Q: The target is a Trm112 family protein: MTDRRILFHKLLCEILSCPIEGEQCRCYFQPPESIKMNYPAIVYSLDDIDKTYANDGVYLSNRRYAVTVIDKDPDTSLVQKVTNLPMSRFDRHFKKDNLNHYIFNVYF
The starting binder is a nanobody, numbered sequentially: QLQLVESGGGLVQAGGSLRLSCTASGSTGSMGWFRQGPGKEREFVAVISKSGDYKYYVDSVKGRFTISRDNAKNTLYLQMNSLKSEDTAVYYCAAKRSALEYFSYWGKGTRVTVSS

The two are predicted to dock like this:
Amino acid sequence: MTDRRILFHKLLCEILSCPIEGEQCRCYFQPPESIKMNYPAIVYSLDDIDKTYANDGVYLSNRRYAVTVIDKDPDTSLVQKVTNLPMSRFDRHFKKDNLNHYIFNVYF
Amino acid sequence: QLQLVESGGGLVQAGGSLRLSCTASGSTGSMGWFRQGPGKEREFVAVISKSGDYKYYVDSVKGRFTISRDNAKNTLYLQMNSLKSEDTAVYYCAAKRSALEYFSYWGKGTRVTVSS
């Protein structure tokens, strides 16, 4: 069994420029609704499990995450960093409580 | 449709260097390098944003490989230094046109063999 979720968490922490073992890395895996988050934040959840083939039968990851970048700054650099993950695509944006939410689908 | 052609592969001794190129037939968004070793699955190597401001590498190549691009020539580069036998693979150029896509354009690959 691989610990690919933990590896993905580390990658998202690098994007946030915070240490993985730091007290307040603002990366949250499927957090409870009552959590009080600090911003900017990345929230992610597992949203599909499937085997994926791409381009000439290359086997890719079978897990898809919904990755949400949340930031008060509409020009946050985090959006471009998540966009540039290898198997990432931008899905949608919305604003709630004066926080921008950018949602991506990422296979890892 | 968008076409990607890799070049620069070859035989090199361990510790040596090689520079790969990939020419696209038109403009692209993000571009990247992937590789597939003998009997292995294709793995991510490096990615660069359209502007060149954002680069990311798999841990095994950090500090040894440098990705770059020349948008005037629609060309992606991979400078590979301090090569190891484990770097032996077919290297594939990949691209996407926008953030709304996964990488969906791929070259046919260029072979890199690192001999001990």
How does it sit?

A: All structures and binding effects here are computed, not measured. Binder Y54, Y56 and S30 meet target helix residues K81, L11 and N84, respectively, and binder K62 forms a salt bridge with target E14. Binder K96 and A99 hydrogen-bond to the target backbone, while binder Y102 lies across target M87, S88, R89, N105 and Y107.

Q: Does V47I+S49R tend to improve or spoil binding?

A: It is predicted to spoil it, so the start remains the current lead. Both original residues graze target N84, and the variant has no reliable pose. Larger side chains may not fit there.

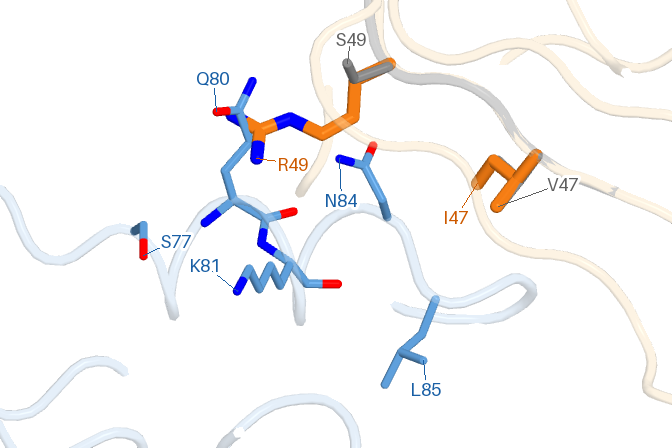
V47I+S49R overlaid on the earlier pose near target Q80 and N84, with old side chains gray, new ones orange and target residues blue. Each close-up shows one of several predicted models, with close polar atoms joined by dashes; the text goes by what most predictions agree on, which may be fewer bonds.

Q: Does Y54L+A99P+L100Y strengthen binding?

A: Yes, greatly in the prediction, making this the current lead. Binder L54 adds target Q80 to its packing, and binder Y56 gains a hydrogen bond to target K81's backbone. Binder P99 and Y100 retain their positions' contacts with target F90, the tyrosine adding a backbone hydrogen bond to target R89. No substitution can be credited alone.

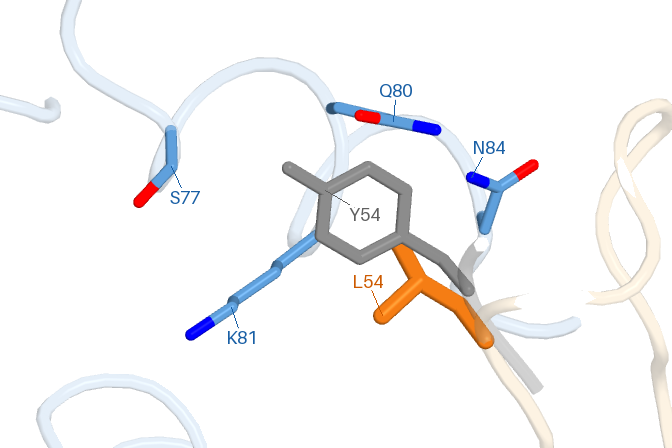
Y54L beside target Q80 and K81.

Q: Give a verdict on Y102F+F103M: tighter, looser or the same?

A: Tighter, as modelled, and it becomes the current lead. Binder F102 keeps the tyrosine's partners, binder M103 eases off target P86 and M87, and binder Y100 loses its backbone hydrogen bond. These contacts don't explain the gain.

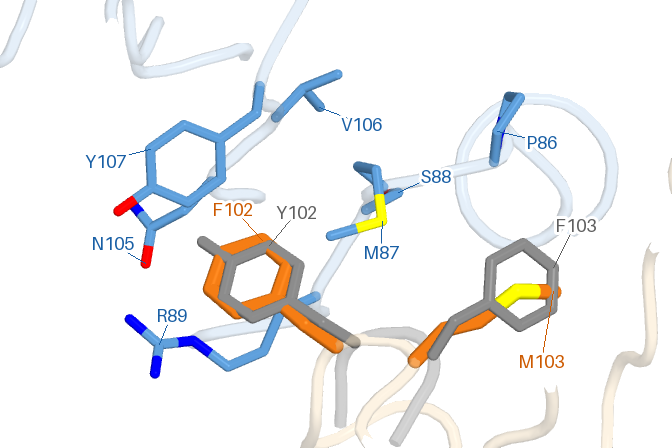
Y102F+F103M beside target P86, M87, R89 and Y107.

Q: Does Y56V+K96L help or harm binding?

A: It harms predicted binding severely. No dependable pose emerges. Neither replacement can make the original side-chain hydrogen bonds, from binder Y56 to target K81 and from binder K96 to target T83 and S88, which may explain the loss.

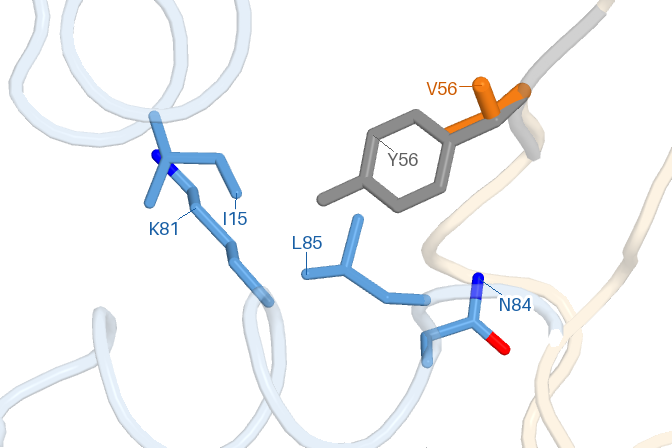
Y56V overlaid on the earlier pose near target K81, N84 and L85.

Q: Is binding stronger with K55T+R97K?

A: No, computed binding stays about the same, so neither is kept. Binder position 55 only brushes target N84 either way, and binder position 97 makes no lasting contact.

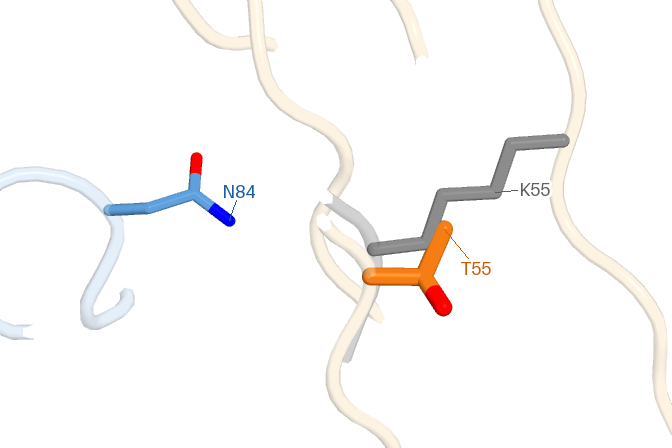
K55T beside target N84.

Q: Tighter, looser or unchanged with G29D+L54I?

A: Tighter in the prediction, giving a new current lead. Binder D29 now grazes target N84, and binder I54 still rests against target Q80 and K81. Binder positions 30, 49 and 54 lose hydrogen bonds to target N84, though binder S49 gains packing there. Those bonds therefore seem dispensable.

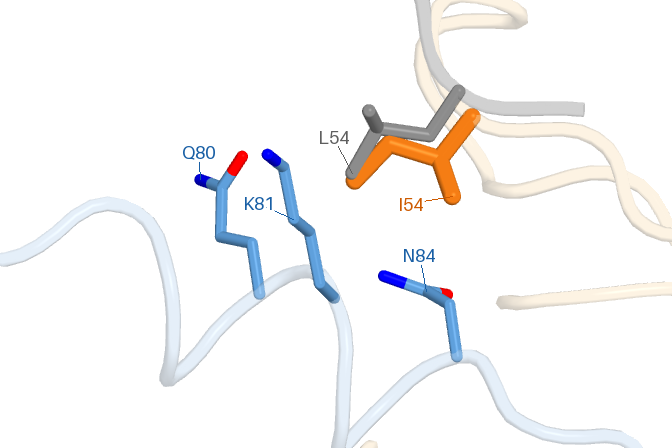
L54I beside target Q80, K81 and N84.

Q: Does S30N+F102Y improve binding or spoil it?

A: It seems to do neither in the model, and the current lead stays. Binder N30 only skims the target, and binder Y102 keeps the same neighbours, suggesting room for a hydroxyl but little use for it.

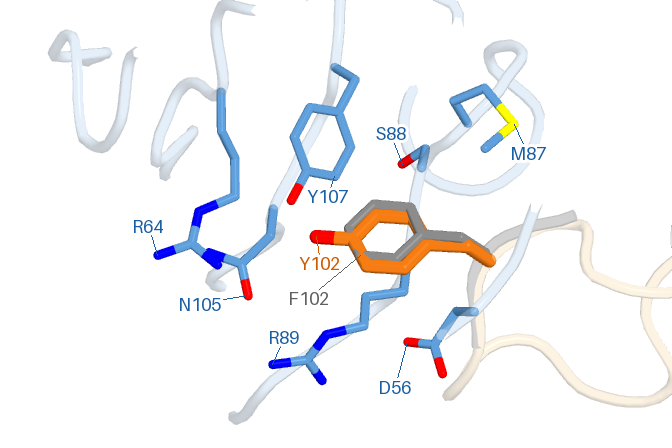
F102Y beside target M87, R89, N105 and Y107.

Q: Does Y56F+F102L strengthen the interaction?

A: No, predicted binding gets far weaker. Binder F56 still packs but lacks the hydroxyl that bonds to target K81, and binder L102 no longer reaches target N105. Target E14 gains a salt bridge with binder K62 but also a nearby like charge, binder D59. Either substitution could be responsible.

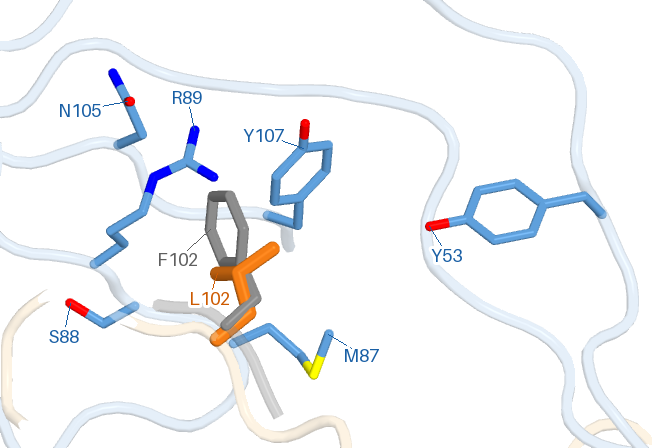
F102L beside target R89, N105 and Y107.

Q: What is the verdict on Y56N+K96V?

A: Much looser, by computation. The variant has no trustworthy pose. Asparagine is probably too small to replace tyrosine against target L11, I15, N84 and L85, and valine cannot supply lysine's hydrogen bonds.

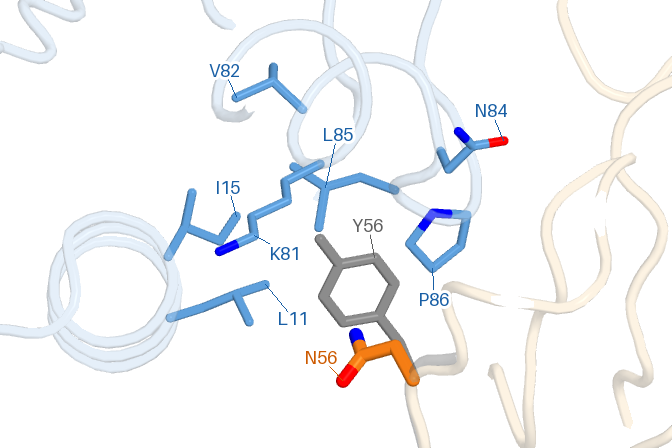
Y56N overlaid on the earlier pose near target L11, I15 and K81.

Q: Is K50E+I54V+E101G better or worse for binding?

A: Far worse, as predicted. The binder shifts, its E50 loses a light contact with target N84, and its V54 trades target K81 for N84. Glycine may also loosen the binder loop, but the effects cannot be separated.

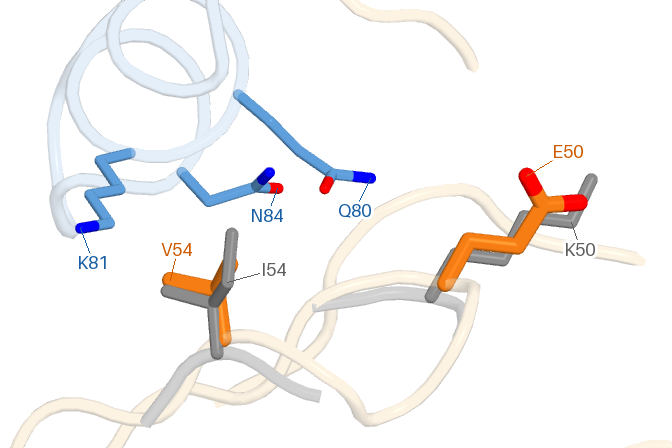
K50E+I54V near target Q80, K81 and N84.

Q: Does Y56R+M103E make binding stronger?

A: No, it is expected to be much weaker. No convincing pose remains. Both substitutions bring charge near largely nonpolar patches, around target L11 and I15 and target P86 and M87, which is plausibly costly.

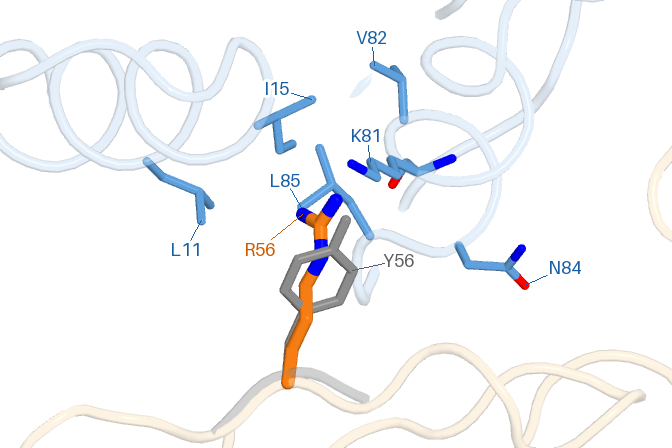
Y56R overlaid on the earlier pose near target L11, I15 and L85.

Q: And S30N+I54L+M103F: tighter, looser or the same?

A: Looser in the model. Binder N30, S49 and L54 gain hydrogen bonds to target N84, but binder Y56 loses its bond to target K81. Added bonds at one spot apparently need not repay a loss at another.

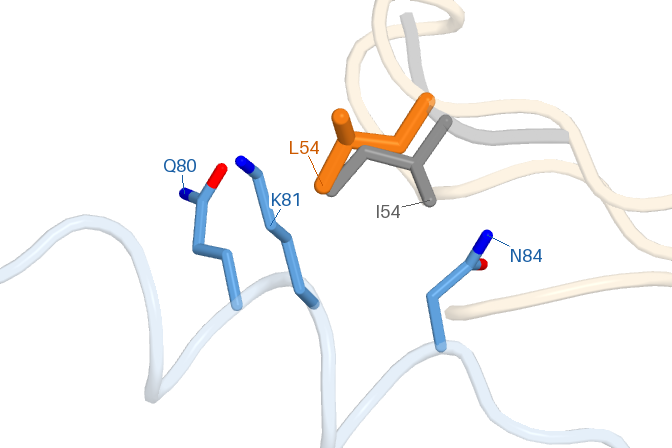
I54L beside target Q80, K81 and N84.

Q: Does I54V+Y100H+M103D help or hurt?

A: It hurts predicted binding badly. With no reliable pose, the cause is uncertain. Smaller side chains may cover target K81 and F90 less well, and aspartate may suit target P86 and M87 poorly.

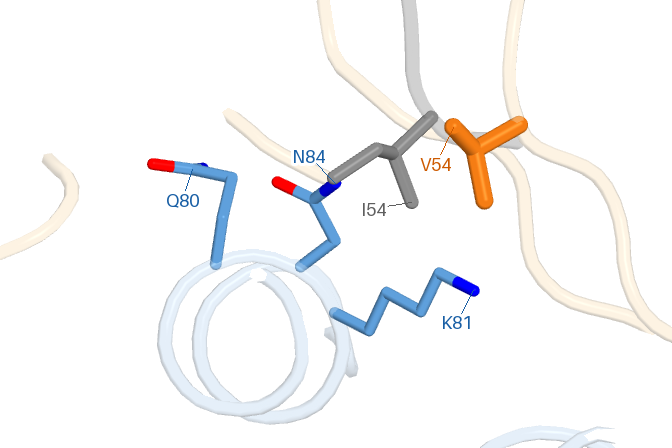
I54V beside target Q80, K81 and N84.

Q: Does I54L+P99I strengthen binding?

A: No, computed binding weakens. Binder I99 keeps the backbone bond to target F90 and adds packing there and on target T83, while hydrogen bonds to target N84 return. The contacts don't explain the decline, though proline's rigidity may matter.

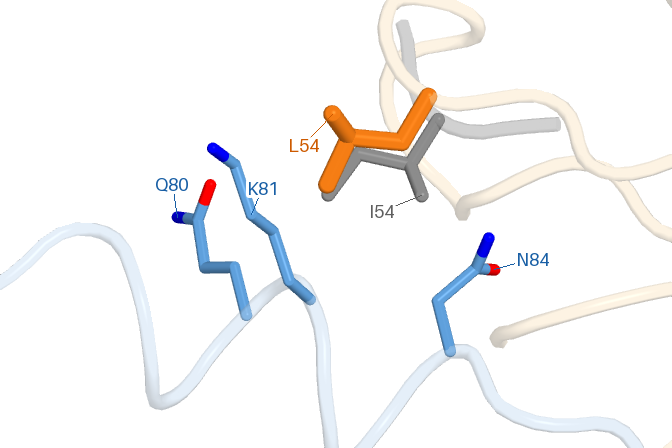
I54L near target Q80, K81 and N84.

Q: Your verdict on D29L+I54G+F102Y?

A: Far looser, as modelled. Binder G54 has no side chain to lay against target Q80 and K81, binder L29 makes no stable contact, and binder Y56 loses its hydrogen bond. F102Y appeared tolerated earlier, so suspicion falls on the other substitutions.

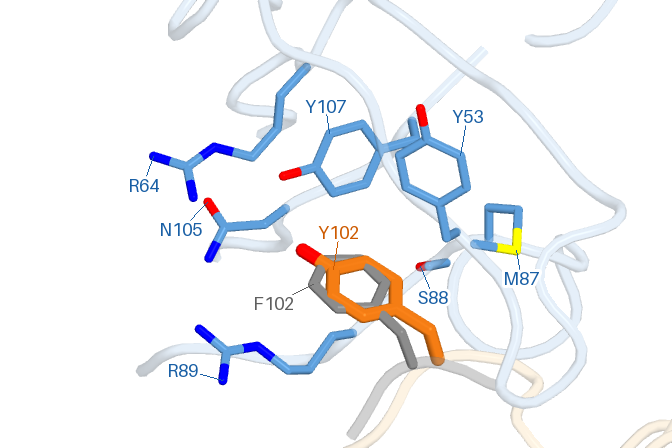
F102Y near target M87, R89 and Y107.

Q: Does P99I+M103F improve or spoil binding?

A: It is predicted to spoil it. Binder I99 keeps its backbone bond and adds packing against target F90, while binder F103 settles against target P86. The contacts offer no clear reason for the loss.

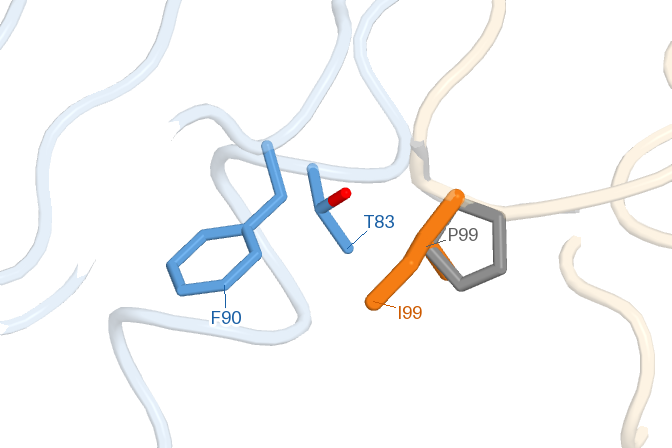
P99I beside target T83 and F90.

Q: Which design is best overall?

A: The current lead, carrying G29D+Y54I+A99P+L100Y+Y102F+F103M, has a confidently modelled interface and is predicted to bind far better than the start: QLQLVESGGGLVQAGGSLRLSCTASGSTDSMGWFRQGPGKEREFVAVISKSGDIKYYVDSVKGRFTISRDNAKNTLYLQMNSLKSEDTAVYYCAAKRSPYEFMSYWGKGTRVTVSS

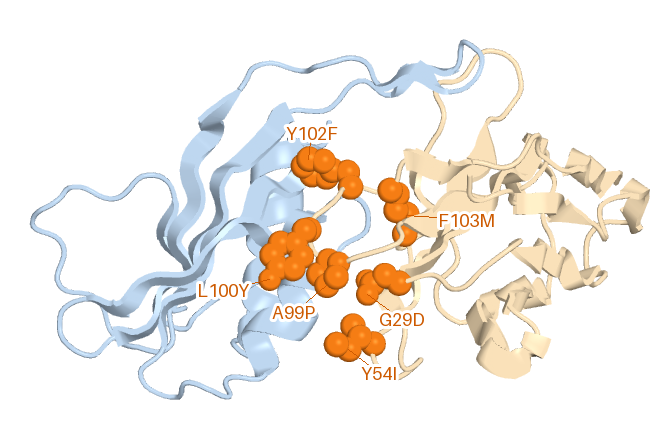
The final complex, with the target pale blue, the binder pale orange and side chains differing from the start as orange spheres.

Q: What does this target want from a binder?

A: Against its helices, the predictions favor isoleucine at binder position 54, covering target Q80 and K81, and tyrosine at binder position 56, combining nonpolar packing with a hydrogen bond to target K81's backbone. They also favor binder K96 bonding to the backbone of target T83 and S88, binder P99 and Y100 against target F90, and an aromatic ring at binder position 102 reaching target N105 and Y107. Binder F34, F44 and V47 add packing around target P86 and M87, where methionine appears to suit binder position 103.

The predictions argue against shrinking binder positions 54, 56 or 102, replacing binder K96, adding bulk at binder positions 47 and 49, or putting charge at binder positions 56 or 103. Nor do they reward extra hydrogen bonds to target N84. Every variant combines substitutions, so each preference remains an inference.